# Minibinder variants against a DUF7480 domain-containing protein from Enterobacteriaceae

Target: MSRKGNDVCMSIHDARDYQPADMGINLRGTPPKEKEFSFSPDLKIVDGALCIPPSYYHFMDGNKYIVEFALHSENNKDEPRNYVVGIGINNTQVYNFPLSDREISRPYGSIDVSE

Starting binder: NDEEVLRVLEAIEEIFEAIFEEAEEERSRESFEEFKRGYKIFSNELSYILRRTDNKEVRQAIHKVRREMQNLEQELIWEREQ

Structure prediction before any mutation:
């Protein structure tokens, strides 16, 4: 996790031709019914980095966020990748924080096709 | 044809929402197992359709259905742990 200028950036391992199909950024603790997602977001992975500019979402200092997104590939159509990342901001520094099982676990029908 | 596929996707979403609502209301082990079974069945159906379509609108509809199913699953996890 890093900040490039005012962007919040995530490294995507082995990105190939994967690009975001959706994106949800919510404060940690937001009830699932209240979570917001954008489909076909105006975001791109460039050189293995998915960067979120402040024009897309303004991360506020002192807050913790859960960033959720799916990446899709035109060459591997039935192999979407799902990500859930804890991102915190402290004194303008971006850091990753661990998520609880509740925040990432999907025991019902939880077949992780990305594994 | 693609219009029929889009209608099938809408039906999957509606049926899955009904299974979710039953699990949410009953909160029994049996209703949670039925939700888990439905999730697996419909995930497989979505993958089947995805492998056989070149239509971008169909692919986008599939991804939207997948996100909706994931959100409903998260909601059950949240409520079960309350």
């Amino acid at each position: 996790m890093s900040r490039k200028g005012n962007d919040v950036c995530m490294s995507i391992h082995d990105a190939r031709d994967y690009q975001p199909a959706d994106m949800g950024i919510n404060l940690r603790g937001t009830p699932p019914k209240e979570k917001e997602f954008s489909f076909s977001p105006d975001l791109k992975i460039v050189d293995g980095a998915l960067c979120i500019p402040p024009s897309y979402y303004h991360f506020m200092d002192g807050n913790k966020y859960i960033v959720e997104f799916a990446l899709h590939s035109e060459n591997n159509k039935d192999e979407p990748r799902n990500y859930v990342v804890g991102i915190g901001i402290n004194n303008t520094q971006v850091y990753n924080f661990p998520l609880s099982d509740r925040e990432i676990s999907r025991p019902y029908g939880s077949i992780d096709v990305s594994e | 044809n693609d219009e029929e596929v889009l209608r099938v996707l809408e039906a999957i979403e509606e049926i899955f929402e009904a299974i979710f609502e039953e699990a949410e209301e009953e909160r029994s082990r049996e209703s949670f197992e039925e939700f888990k079974r439905g999730y697996k069945i419909f995930s497989n159906e979505l993958s089947y359709i995805l492998r056989r379509t070149d239509n971008k609108e169909v692919r986008q509809a599939i991804h939207k259905v997948r996100r909706e199913m994931q959100n409903l699953e998260q909601e059950l996890i949240w409520e079960r742990e309350q």

Every structure and outcome here comes from a model's prediction and scoring of the interface, with nothing measured in a lab.

## The target's Lys33, Phe37 and Phe39

Q: What does E24H+Y39E do in the binder's first two helices?

A: The pair is predicted to be tolerated, and the starting design remains the running best. Binder residue 24 loses its salt bridge to target Lys33, and residue 39 leaves target Gly109, so neither contact seems essential here.

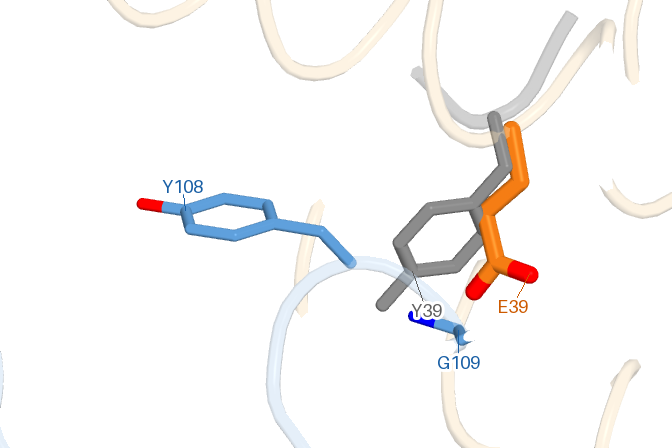
Y39E beside target Tyr108 and Gly109, with the old side chain gray, the new one orange and target residues blue. Only one of the repeated predictions is pictured each time, with dashes for its possible hydrogen bonds; some don't hold up in repeat predictions, and the text doesn't count them.

Q: How does K64F fare in helix 3?

A: The modelled interface deteriorates, and the mutation is dropped. Binder Lys64 lies against target Phe39, but with phenylalanine the model cannot place the binder reliably. A rigid ring may fit less easily than lysine's flexible chain.

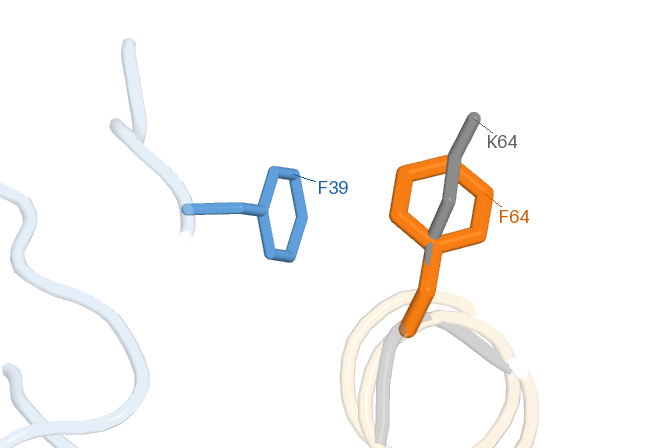
K64F near target Phe39, overlaid on the earlier pose.

Q: What comes of N71V+Q74D, further along that helix?

A: The modelled interface improves greatly, making this the running best. Binder Asn71 only grazes target Phe37, whereas valine rests against it, plausibly a better nonpolar match. Binder Asp74 keeps the contact with target Pro32, despite the like charge of target Glu68 nearby. Neither mutation can be credited alone.

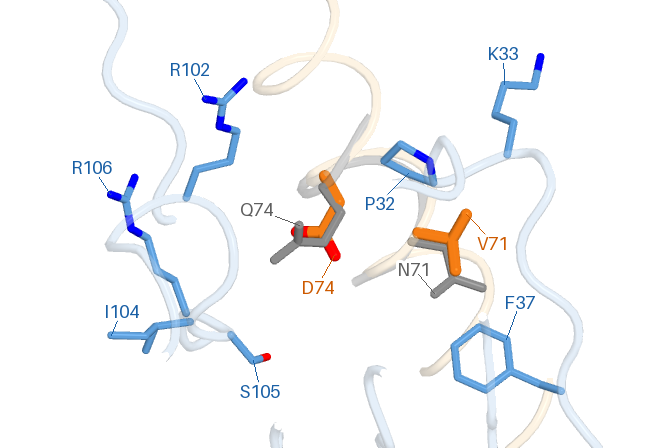
N71V+Q74D among target Pro32, Lys33, Phe37 and Arg102.

## Around the target's Tyr108

Q: What follows from Y39F+E81S?

A: The score is about level, so the running best stands. Binder Phe39, like the tyrosine, touches target Tyr108 and Gly109. Binder Ser81 still meets target Arg102 but gives up glutamate's salt bridge.

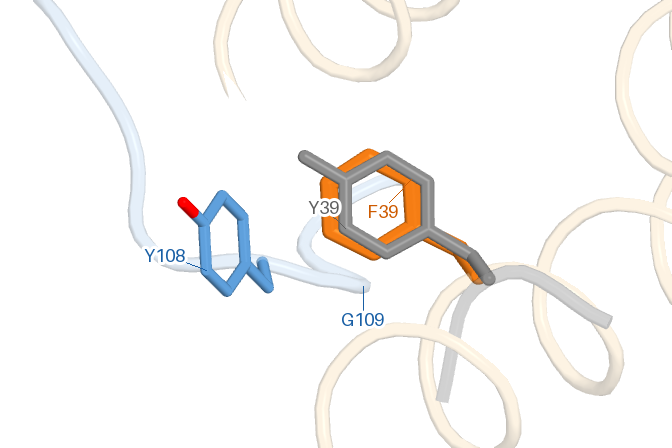
Y39F beside target Tyr108 and Gly109.

Q: And Y39F alone?

A: It is predicted to be damaging and is set aside. Binder residue 39 now loses its hold on target Tyr108 and Gly109, and contacts with target His72, Lys77 and Ile111 lapse elsewhere. The contacts do not explain why the same mutation is tolerated alongside E81S.

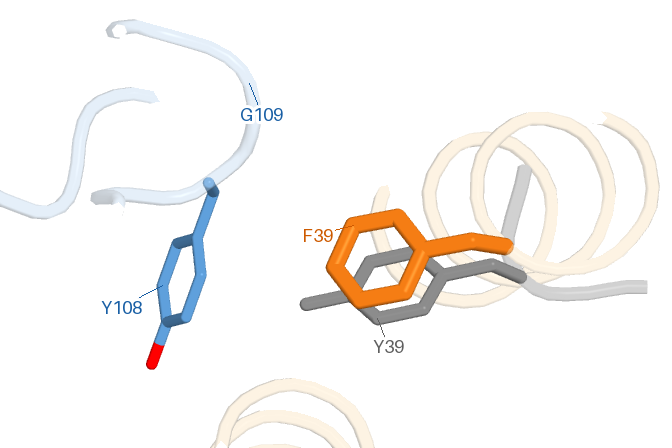
Y39F as a single mutation, with target Tyr108 and Gly109.

Q: How does R66L compare in helix 3?

A: It is inferior by the score and is not kept. Binder Arg66 brushes target Pro80 and Tyr108, while leucine makes no lasting contact. Binder Leu50 and Thr53 also release target Lys77, so the cost may be indirect.

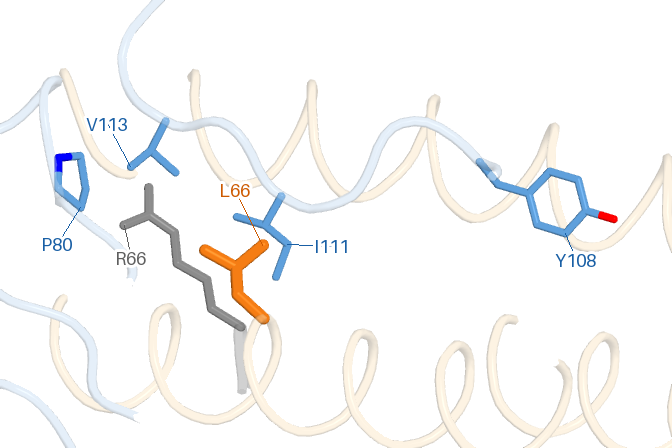
R66L near target Pro80, Tyr108, Ile111 and Val113.

## Helix 3 and its neighbours

Q: What is the effect of F35M+D74E?

A: The pair is expected to reduce affinity sharply and is discarded. Binder Glu74 reaches further than aspartate, adding salt bridges to target Lys35 and Arg106. However, binder Met35 loses phenylalanine's contact with target Ile111, and binder Val71 leaves target Phe37. The new charge pairs apparently cannot offset the lost packing.

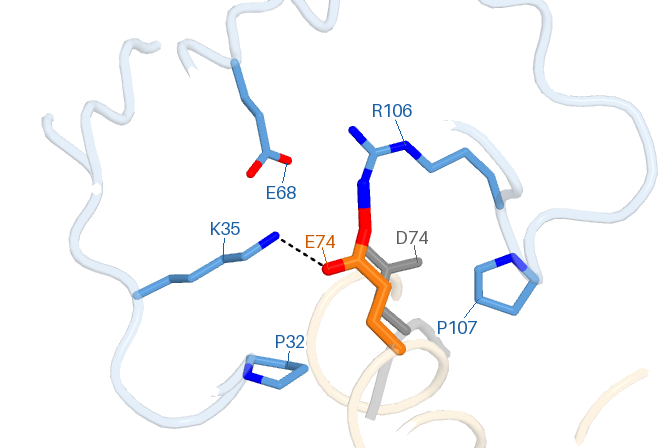
D74E among target Pro32, Lys35, Glu68, Arg106 and Pro107.

Q: Where does F32H+R67K lead?

A: The modelled interface deteriorates severely, so neither mutation stays. Binder Phe32 touches target Val113, while binder Arg67 pairs with target Asp22 and Glu68 and lies on target Phe37 and Phe39. The variant has no dependable placement. Lysine retains the charge but lacks arginine's flat, multiply hydrogen-bonding tip, which may matter, though F32H could also be responsible.

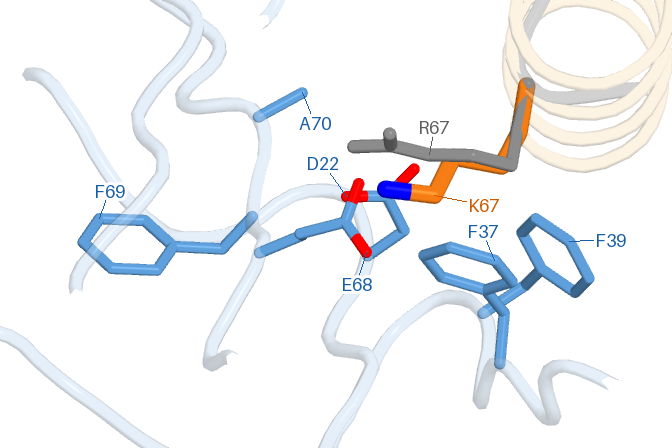
R67K, superimposed on the earlier pose, with target Asp22, Phe37, Phe39 and Glu68.

Q: What about S43A+L76H, spanning helices 2 and 3?

A: This variant is far inferior by the score and is dropped. In the running best, binder Ser43 meets target Tyr108 and binder Leu76 meets target Ile111. The mutations remove a hydroxyl and make a nonpolar contact polar, but the resulting pose is too uncertain to show which matters.

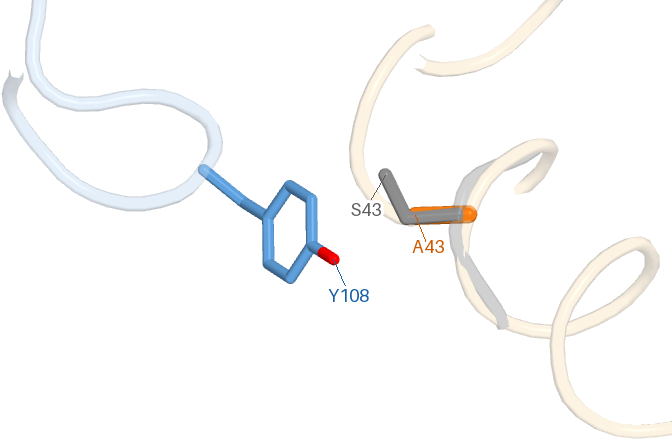
S43A by target Tyr108, laid over the earlier pose.

Q: How does E75W+W78Y perform near the binder's C-terminus?

A: It is predicted to be highly damaging and goes no further. Binder Trp75 still touches target Lys33 but loses glutamate's hydrogen bond to its backbone. Binder Tyr78, like tryptophan, covers target Pro31 and Pro32. The binder shifts, and its Arg67 loses the salt bridge to target Glu68, suggesting that the disturbance spreads along the helix.

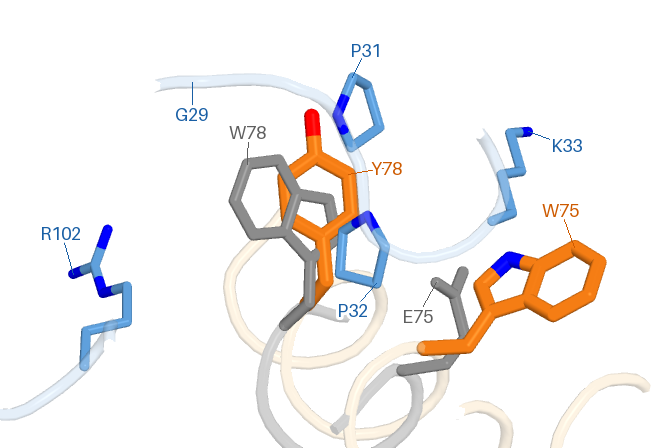
E75W+W78Y with target Pro31, Pro32, Lys33 and Arg102.

Q: What happens with V71F?

A: The modelled interface deteriorates drastically, and valine stays. Binder Val71 sits against target Phe37, whereas phenylalanine leaves the binder's position unresolved. The space probably suits only a compact side chain.

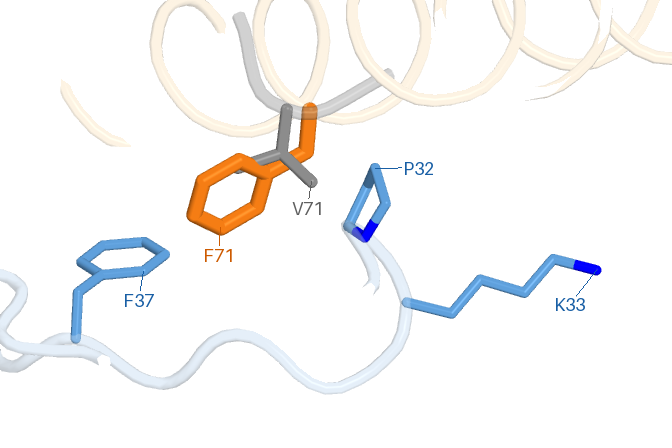
V71F near target Pro32, Lys33 and Phe37.

Q: What do the aromatic mutations F20W+R67F bring?

A: They are expected to reduce affinity greatly and are discarded. Binder Phe20 only skims target Lys33, whereas replacing binder Arg67 forfeits salt bridges to target Asp22 and Glu68. That loss is the likelier cause, although no reliable pose emerges to support it.

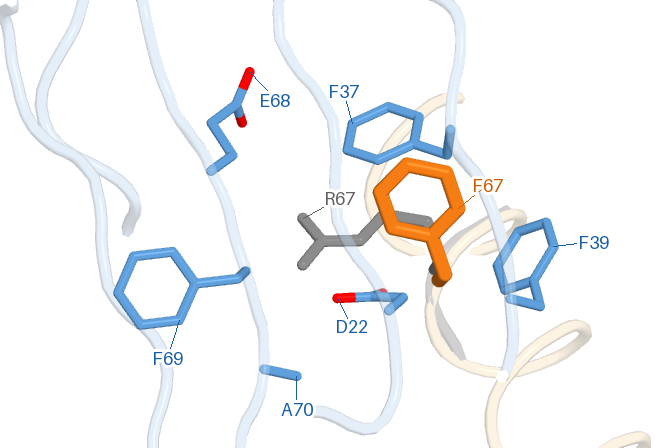
R67F, set onto the earlier pose, among target Asp22, Phe37, Phe39 and Glu68.

## Around the target's His72

Q: How does H63F+E73N turn out?

A: It is superior by the score and becomes the running best. Binder Phe63 gives up histidine's hydrogen bond to target His72 but extends its packing from target Ala21 and His72 to Ala70 and Pro80, a largely nonpolar patch. Binder Asn73 loses glutamate's hydrogen bond to the backbone of target Ile111 and just grazes target Pro107. Binder Arg66 gains a hydrogen bond to target Asn82. The broader packing may drive the gain, but H63F is not tested alone.

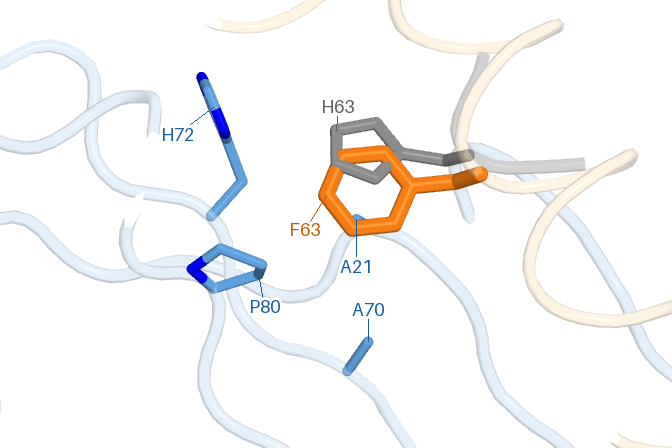
H63F with target Ala21, Ala70, His72 and Pro80.

Q: What does R59I do, one helical turn away?

A: The mutation is expected to enhance affinity and joins the running best. Binder Ile59 sacrifices arginine's salt bridge to target Glu74 but stays against target His72, which binder Leu50 now touches too. Nonpolar packing around that ring seems worth more than the charge pair.

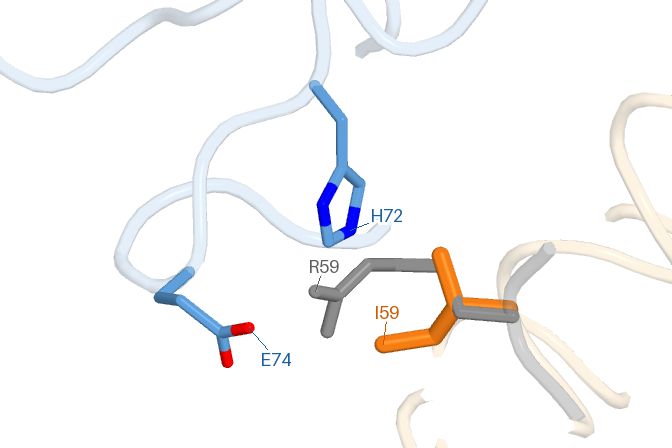
R59I beside target His72 and Glu74.

## Along helix 3

Q: What results from N73F+Q82E?

A: The modelled interface deteriorates, and the pair is left out. In the running best, binder Asn73 touches target Pro107 and Tyr108; phenylalanine keeps only Pro107. Binder residue 82 loses its faint contact with target Arg102. The binder moves and its Val71 leaves target Phe37, perhaps to accommodate the new ring.

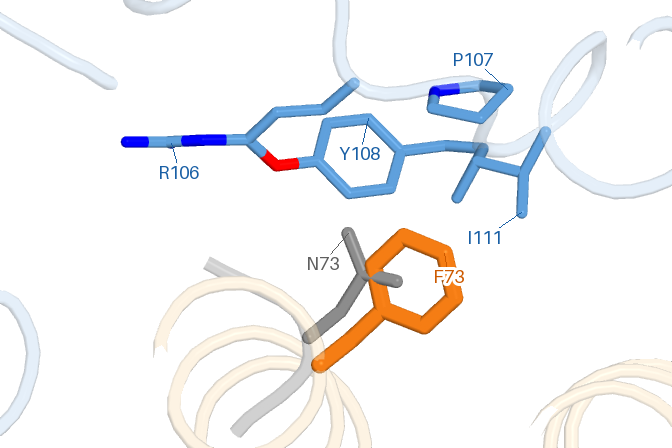
N73F near target Arg106, Pro107, Tyr108 and Ile111.

Q: How does K64Q+R66M compare?

A: It is predicted to be tolerated, leaving the running best unchanged. Binder Gln64 preserves lysine's contact with target Phe39, while binder Met66 loses arginine's contacts with target Pro80 and Asn82. Binder Val71 also parts from target Phe37, but a new hydrogen bond from binder Gln60 to target Ser40 may compensate.

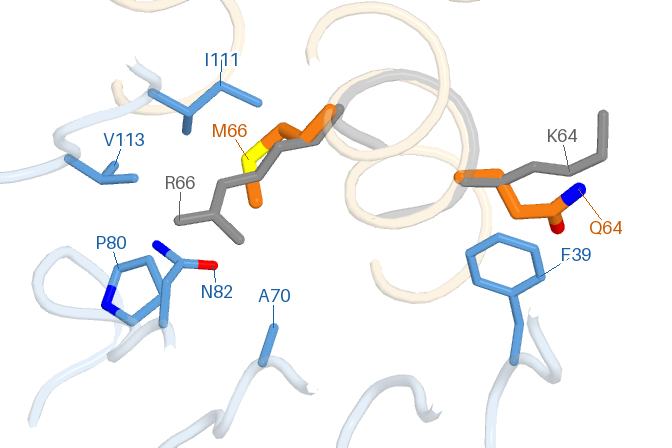
K64Q+R66M with target Phe39, Ala70, Pro80 and Asn82.

Q: What is the outcome of R67D+L76I?

A: The variant is far inferior by the score and is dropped, with no trustworthy pose. Binder Leu76 has no stable target contact in the running best, so suspicion falls on R67D, which would set a negative charge against target Asp22 and Glu68.

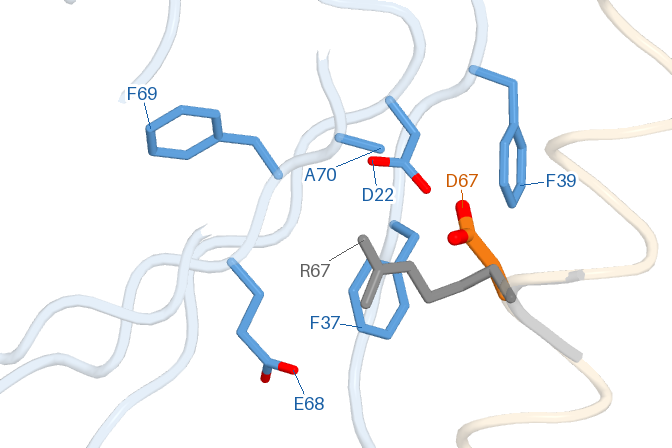
R67D, overlaid on the earlier pose, with target Asp22, Phe37, Phe39 and Glu68.

## The whole interface

The best design overall carries R59I+H63F+N71V+E73N+Q74D. It is far superior to the start by the score, and its interface is confidently predicted.

Final binder: NDEEVLRVLEAIEEIFEAIFEEAEEERSRESFEEFKRGYKIFSNELSYILRRTDNKEVIQAIFKVRREMQVLNDELIWEREQ

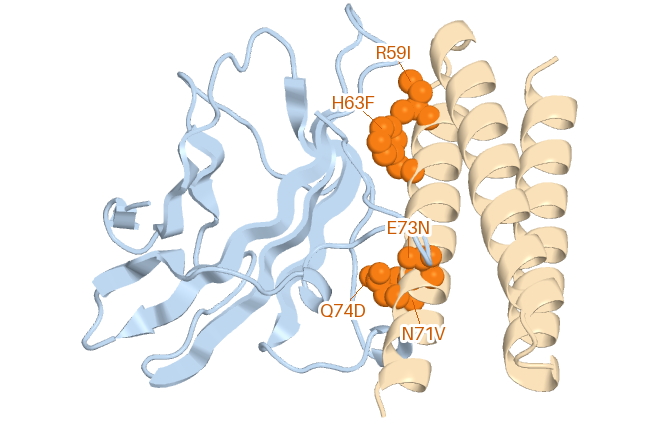
The final complex, with the target pale blue, the binder pale orange and mutated side chains as orange spheres.

The predictions favor an interface carried mainly by binder helix 3. They prefer nonpolar side chains around target His72, with isoleucine at binder position 59 and phenylalanine at 63, supported by binder Leu50. Against target Phe37, they favor a compact valine at binder position 71, accompanied by aspartate at 74.

Binder Arg67 appears central, linking target Asp22 and Glu68 while resting on target Phe37 and Phe39. Every variant replacing it scores far worse, although each carries a second mutation. Binder Glu75 and Trp78 also look worth keeping against target Pro31, Pro32 and Lys33, and binder position 64 accepts flexible lysine or glutamine.

The predictions argue against phenylalanine at binder positions 64 and 71, and possibly 73, against leucine at 66, and against gaining peripheral salt bridges at the expense of packing.